Q: The target is the membrane-bound lysozyme inhibitor of c-type lysozyme from Hyphomicrobiales, possibly a single domain of it: MSFRLLSRLSTAVSLLLLPAIAEAKLARCFTTSDGYYDCDFRATDKDGSFEISAKRKPRYILVMEEPGLASAFVNLGTDRNVSLPGKFKRNKQDLACWFNDESRTRICAW

The starting design is a 70-residue minibinder: QEEEEAEEIERVIEEIAKKMSAAALLRAMELASQIVNFLYRRRKKDKRVVRILNRIFWILKREYRRMKRQ

This is the structural model for those sequences.
Amino acid sequence: MSFRLLSRLSTAVSLLLLPAIAEAKLARCFTTSDGYYDCDFRATDKDGSFEISAKRKPRYILVMEEPGLASAFVNLGTDRNVSLPGKFKRNKQDLACWFNDESRTRICAW
Amino acid sequence: QEEEEAEEIERVIEEIAKKMSAAALLRAMELASQIVNFLYRRRKKDKRVVRILNRIFWILKREYRRMKRQ
């Protein structure tokens, strides 16, 4: 097998592995404090962590600790994120929704 | 009785929060969240304490957003 053929195949594979940059996507959000609103959704890792944001709404950040369980943070328009108290569990009946039993708050992004 | 106590606590916290600066509200929110999250690391959480601290956090957040129009 010729060396040139192997070299070209290696180059083609390398170009197909260009890093993907996560971009915000249009979504429909629900939060207990604001109800339904149109929002931007952005995945922040490959484990299901994400951010939601919209004009005049807090930015929420969910960080997966394990499948179906997240820590959450809120940005209220400052340079700092504030940890939300407690944990958010993924809703088995609607996988877009996360619920905190202790605070009875929901965060959903469809 | 527990429901009446919780409602009274919420009224008191709301009155205090209305007198706080935006910076003080943020610091109080962070503290409340840190305490709850510390208690979550324990295997036996006092549900009453956690519930009260959650209510404090969300009242403070609501007041902060009112001051900032968010």

Where do they meet?

A: The binder's second and third helices lie across target loops and strands, notably the loop from Arg80 to Lys87. That stretch offers both polar groups and the nonpolar side chains of Val82, Leu84 and Pro85, while target Leu76, Pro58 and Tyr60 extend the site. All structures and outcomes here are model predictions, so experiments might show different effects on binding.

Q: How does the binder change E30A fare?

A: It is strongly disfavored by the calculation. Glu30, on helix 2, forms a salt bridge with target Arg80 and rests against Val82. Alanine has neither the charge nor the reach, which may be why no reliable binding pose emerges. The starting design remains the running best.

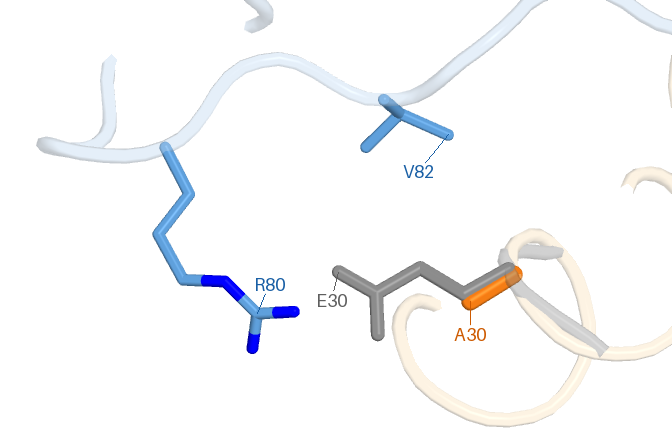
E30A overlaid on the earlier pose near target Arg80 and Val82, with the old side chain gray, the new one orange and target residues blue. In every panel, a dashed line is a polar contact in that particular model; some don't hold up in repeat predictions, and the text doesn't count them.

Q: What about F57T?

A: The change is predicted to be highly deleterious. On helix 3, the Phe57 ring lies against target Val82, Leu84 and Pro85. Threonine is short and partly polar, so it probably leaves this hydrophobic patch poorly covered. The complex can no longer be modelled with confidence.

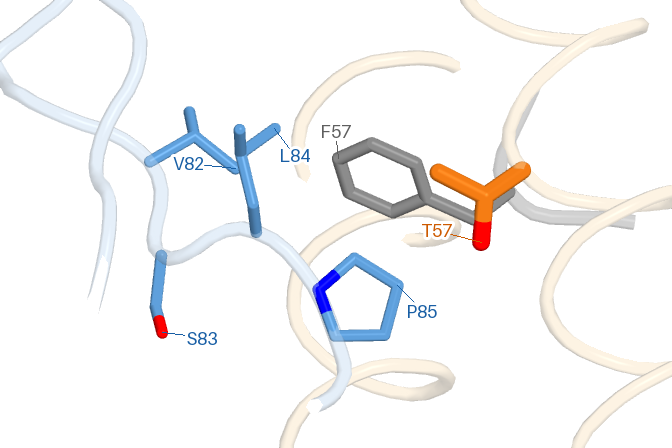
F57T overlaid on the earlier pose, with target Val82, Leu84 and Pro85.

Q: And F57Y?

A: The calculation strongly disfavors it, again without a dependable pose. Tyrosine keeps the ring but adds a hydroxyl, which may lack room or a hydrogen-bond partner. Together, the two substitutions suggest that the patch needs both the shape and the nonpolar character of phenylalanine.

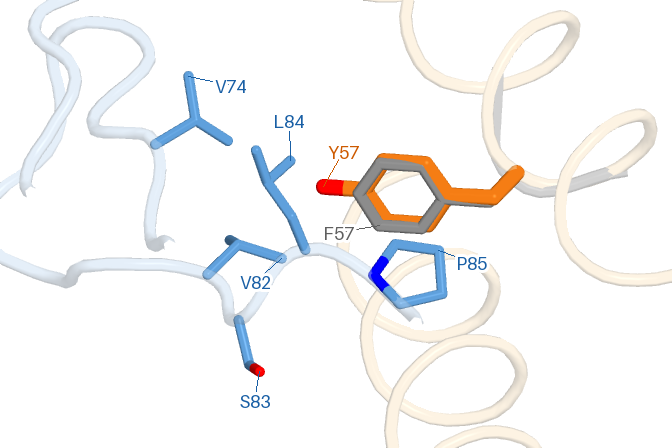
F57Y overlaid on the earlier pose, with target Val74, Val82, Leu84 and Pro85.

Q: What does N37M do?

A: A large deleterious effect is predicted. The amide of Asn37, on helix 2, hydrogen-bonds to target Ser83 and the backbone of Gly86. Methionine is longer and cannot replace those bonds, a plausible reason that its design finds no convincing placement.

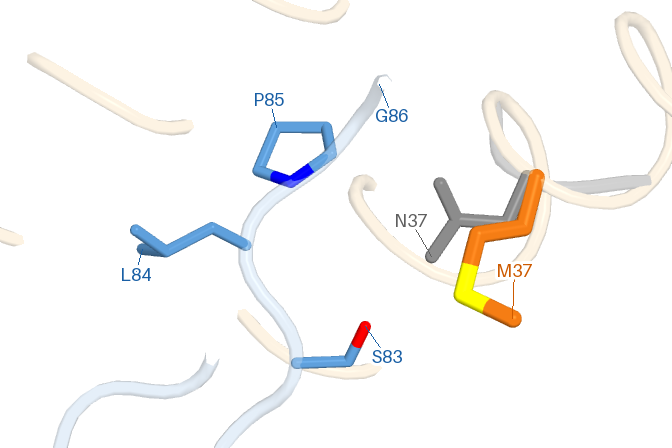
N37M overlaid on the earlier pose, with target Ser83 through Gly86.

Q: How is E30Q judged?

A: It is heavily disfavored by the calculation, and the pose becomes uncertain. Glutamine has about the size of glutamate but cannot form the salt bridge to target Arg80. Since alanine also fares badly, the negative charge seems to be what matters in the starting design.

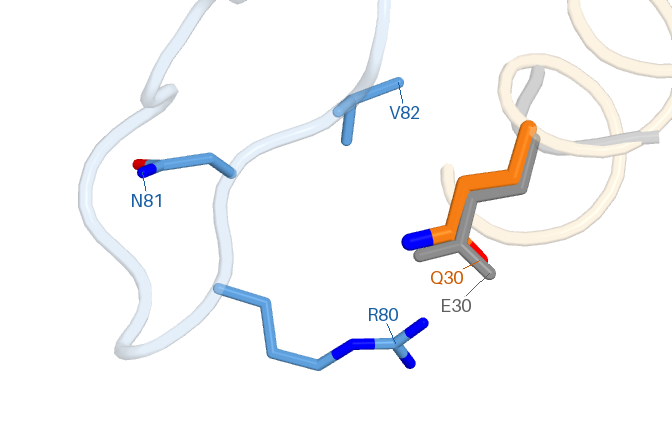
E30Q overlaid on the earlier pose, with target Arg80, Asn81 and Val82.

Q: What happens with K68A?

A: This change is predicted to be beneficial, and the design becomes the running best. Position 68, on helix 3, has no lasting target contact as either lysine or alanine. Elsewhere, binder Ser33 gains a hydrogen bond to the backbone of target Leu84, while binder Gln70 loses one to that of Leu76. Alanine suits helices, but the contacts do not clearly explain the gain.

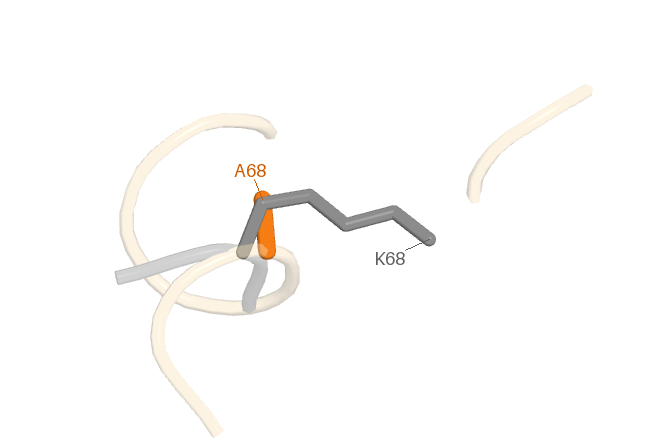
K68A, with no target residue close enough to be drawn.

Q: And K61S?

A: It is predicted to be neutral and is not kept. In the running best, Lys61 on helix 3 hydrogen-bonds to the target's Ser33 and Tyr60 and leans on Leu76. Serine only grazes Leu76. Meanwhile, binder Arg65 picks up a hydrogen bond to Tyr60, and binder Trp58 meets the target's Ser33, which may offset the loss.

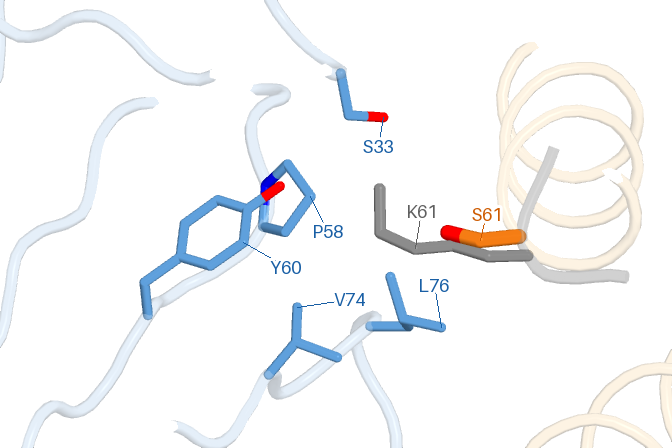
K61S, with target Ser33, Pro58, Tyr60, Val74 and Leu76.

Q: What comes of A6S together with R27D?

A: The pair is favored by the calculation and joins K68A in the running best. Position 6, on helix 1, makes no steady target contact before or after. On helix 2, Arg27 has none either, but Asp27 forms a salt bridge with target Arg80, and binder Leu26 now lies against that arginine. Binder Glu30 gives up touching Val82 and hydrogen-bonds to the side chain and backbone of target Ser83, while binder Asn37 loses its bond to Ser83. Reversing a charge near Arg80 is chemically sensible, though neither change is assessed alone.

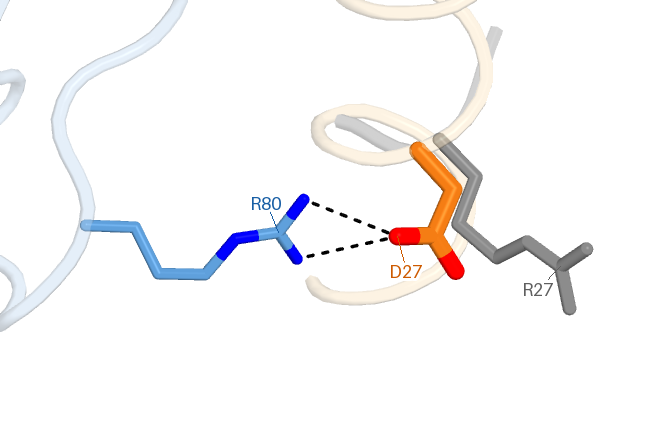
R27D, with target Arg80.

Q: How about M29I with N37S?

A: Together they are predicted to be severely deleterious, leaving no trustworthy pose. On helix 2, Met29 nestles against target Leu76 and Val82, and Asn37 still bonds to the backbone of Gly86. Branched isoleucine may fit less well than flexible methionine, and serine may be too short to reach Gly86. Either or both could be responsible.

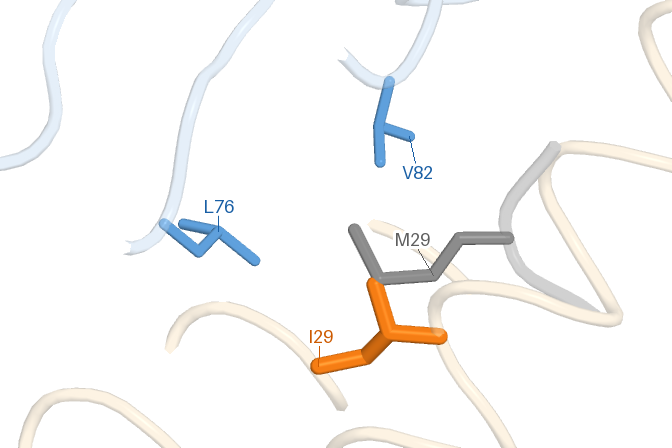
M29I, with target Leu76 and Val82.

Q: What is the outcome of K61F?

A: The calculation favors it, so Phe61 enters the running best. The lysine's hydrogen bonds to target Ser33 and Tyr60 give way to a ring that contacts target Ser33, Pro58, Val74 and Leu76. With serine neutral here, those bonds appear dispensable, and covering this largely nonpolar surface seems to be worth more.

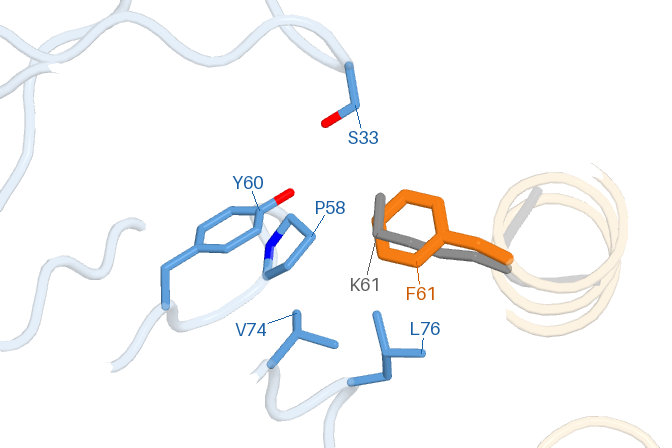
K61F, with target Ser33, Pro58, Tyr60, Val74 and Leu76.

Q: And L26I combined with S33N in the binder?

A: The combination is strongly disfavored by the calculation. On helix 2, position 26 moves from target Arg80 to Leu76 and Thr78. Binder Ser33 sits against target Ser83 and Pro85, bonding to the backbones of Ser83 and Leu84. Asparagine keeps the Ser83 bond and touches Val82, but loses Leu84 and Pro85.

Binder Asp27 also loses its salt bridge, and Glu30 trades its Ser83 bonds for Arg80 and Val82. A new hydrogen bond from binder Asn54 to target Glu102 evidently does not compensate. The helix seems to be reseated, but neither change can be singled out.

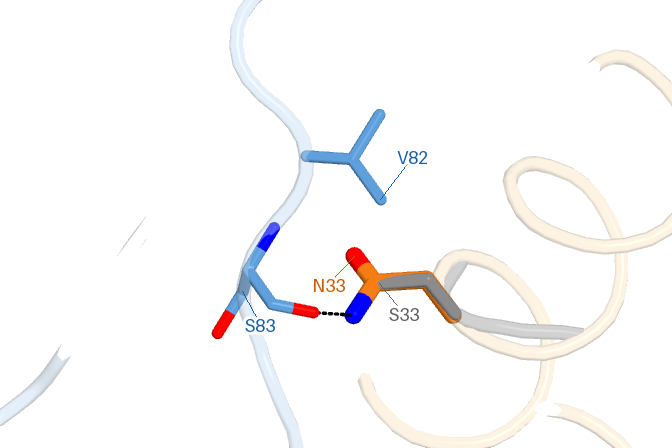
S33N, with the old binder overlaid on the new pose beside target Val82 and Ser83.

Q: What does the binder's S33H do?

A: It is predicted to be very deleterious, with no credible pose. Serine fits close against the target backbone at Ser83 and Leu84, where a histidine ring probably has too little room. Crowding would also fit the result for the design containing asparagine.

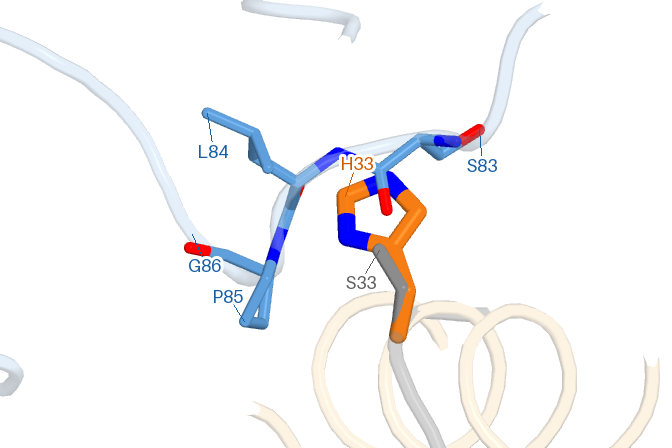
S33H overlaid on the earlier pose, with target Ser83 through Gly86.

Q: How do E15R and S33A fare together?

A: The predicted effect is neutral, so the running best stands. Position 15, on helix 1, has no persistent target contact with either charge. Binder Ala33 lacks the serine's hydrogen bonds but tucks against target Ser83, Leu84 and Pro85, and binder Asn37 gains a bond to the Leu84 backbone. Small size may matter more at position 33 than the hydroxyl.

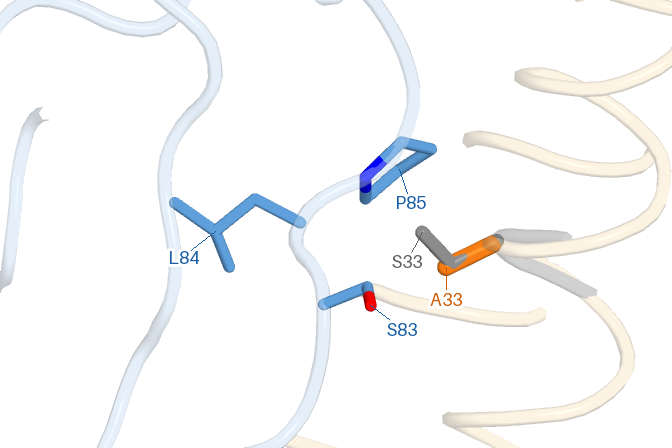
S33A, with target Ser83, Leu84 and Pro85.

Q: What about V36T?

A: The calculation neither favors nor disfavors it, and valine stays. Both side chains, on helix 2, touch target Pro85, although binder Tyr40 loses contact with Gly86 in the variant. Threonine has nearly the shape of valine, which presumably preserves the fit.

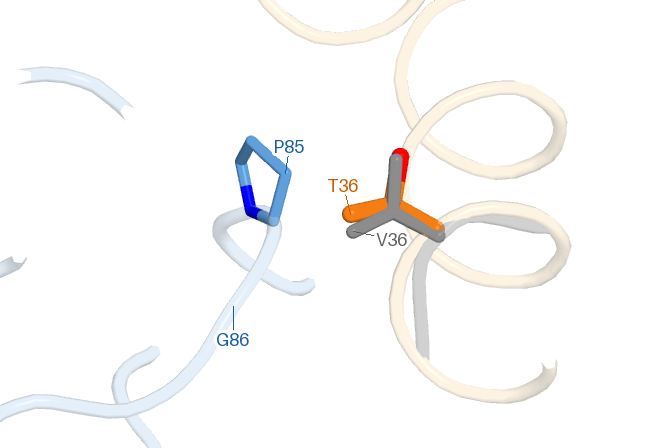
V36T, with target Pro85 and Gly86.

Q: And E30A alongside S33A?

A: This design is predicted to be neutral and is not carried forward. Binder Glu30 and Ser33 lose their hydrogen bonds to the target loop, as does Gln34 at target Ser83. Ala30 only brushes target Arg80 and Val82, while Ala33 stays against Ser83 and Pro85. Binder Asn37 and Arg65 gain bonds to the backbones of target Leu84 and Arg56, respectively.

E30A is very costly in the starting design, so context matters. Binder Asp27 now pairs with Arg80, which may make Glu30 expendable, though other differences could contribute.

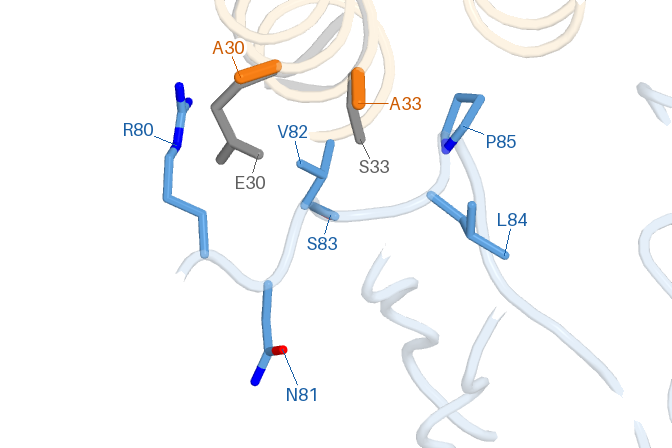
S33A and E30A, with target Arg80 through Pro85.

Q: What results from I13V with S33A?

A: A neutral outcome is predicted, leaving the running best in place. Neither isoleucine nor valine at position 13, on helix 1, holds a target contact. Binder Ala33 again exchanges hydrogen bonds for a close fit against target Ser83, Leu84 and Pro85, and binder Asn37 again bonds to the Leu84 backbone.

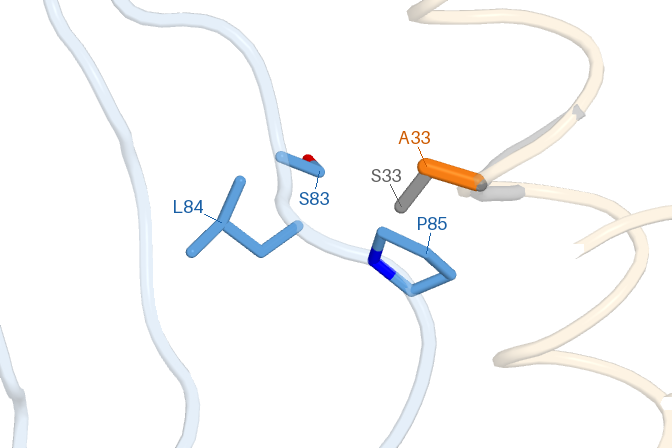
S33A, with target Ser83, Leu84 and Pro85.

Q: Which design is best overall?

A: The one carrying A6S, R27D, K61F and K68A. It is strongly favored over the start by the calculation, and its interface is confidently modelled: QEEEESEEIERVIEEIAKKMSAAALLDAMELASQIVNFLYRRRKKDKRVVRILNRIFWILFREYRRMARQ

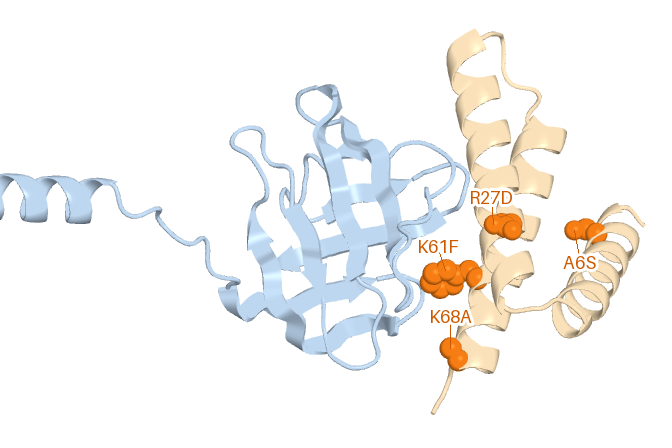
The final complex, with the target pale blue, the binder pale orange and side chains that differ from the start as orange spheres.

Q: What does this target want from a binder?

A: The predictions favor phenylalanine at binder position 57, over target Val82, Leu84 and Pro85, and another at 61, against Pro58, Val74 and Leu76. They favor an acidic partner for target Arg80, supplied by Glu30 at the start and Asp27 later. Along the target loop, they favor a small residue at binder position 33, serine or alanine, and asparagine at 37 to bond with the backbone. Position 36 accepts valine or threonine.

Binder Met29, Tyr40, Trp58 and Tyr64 add packing, and Arg65 pairs with target Asp34, though their individual worth is not established. The predictions argue against threonine or tyrosine at 57, bulk at 33, methionine at 37, and leaving target Arg80 without a negative charge nearby.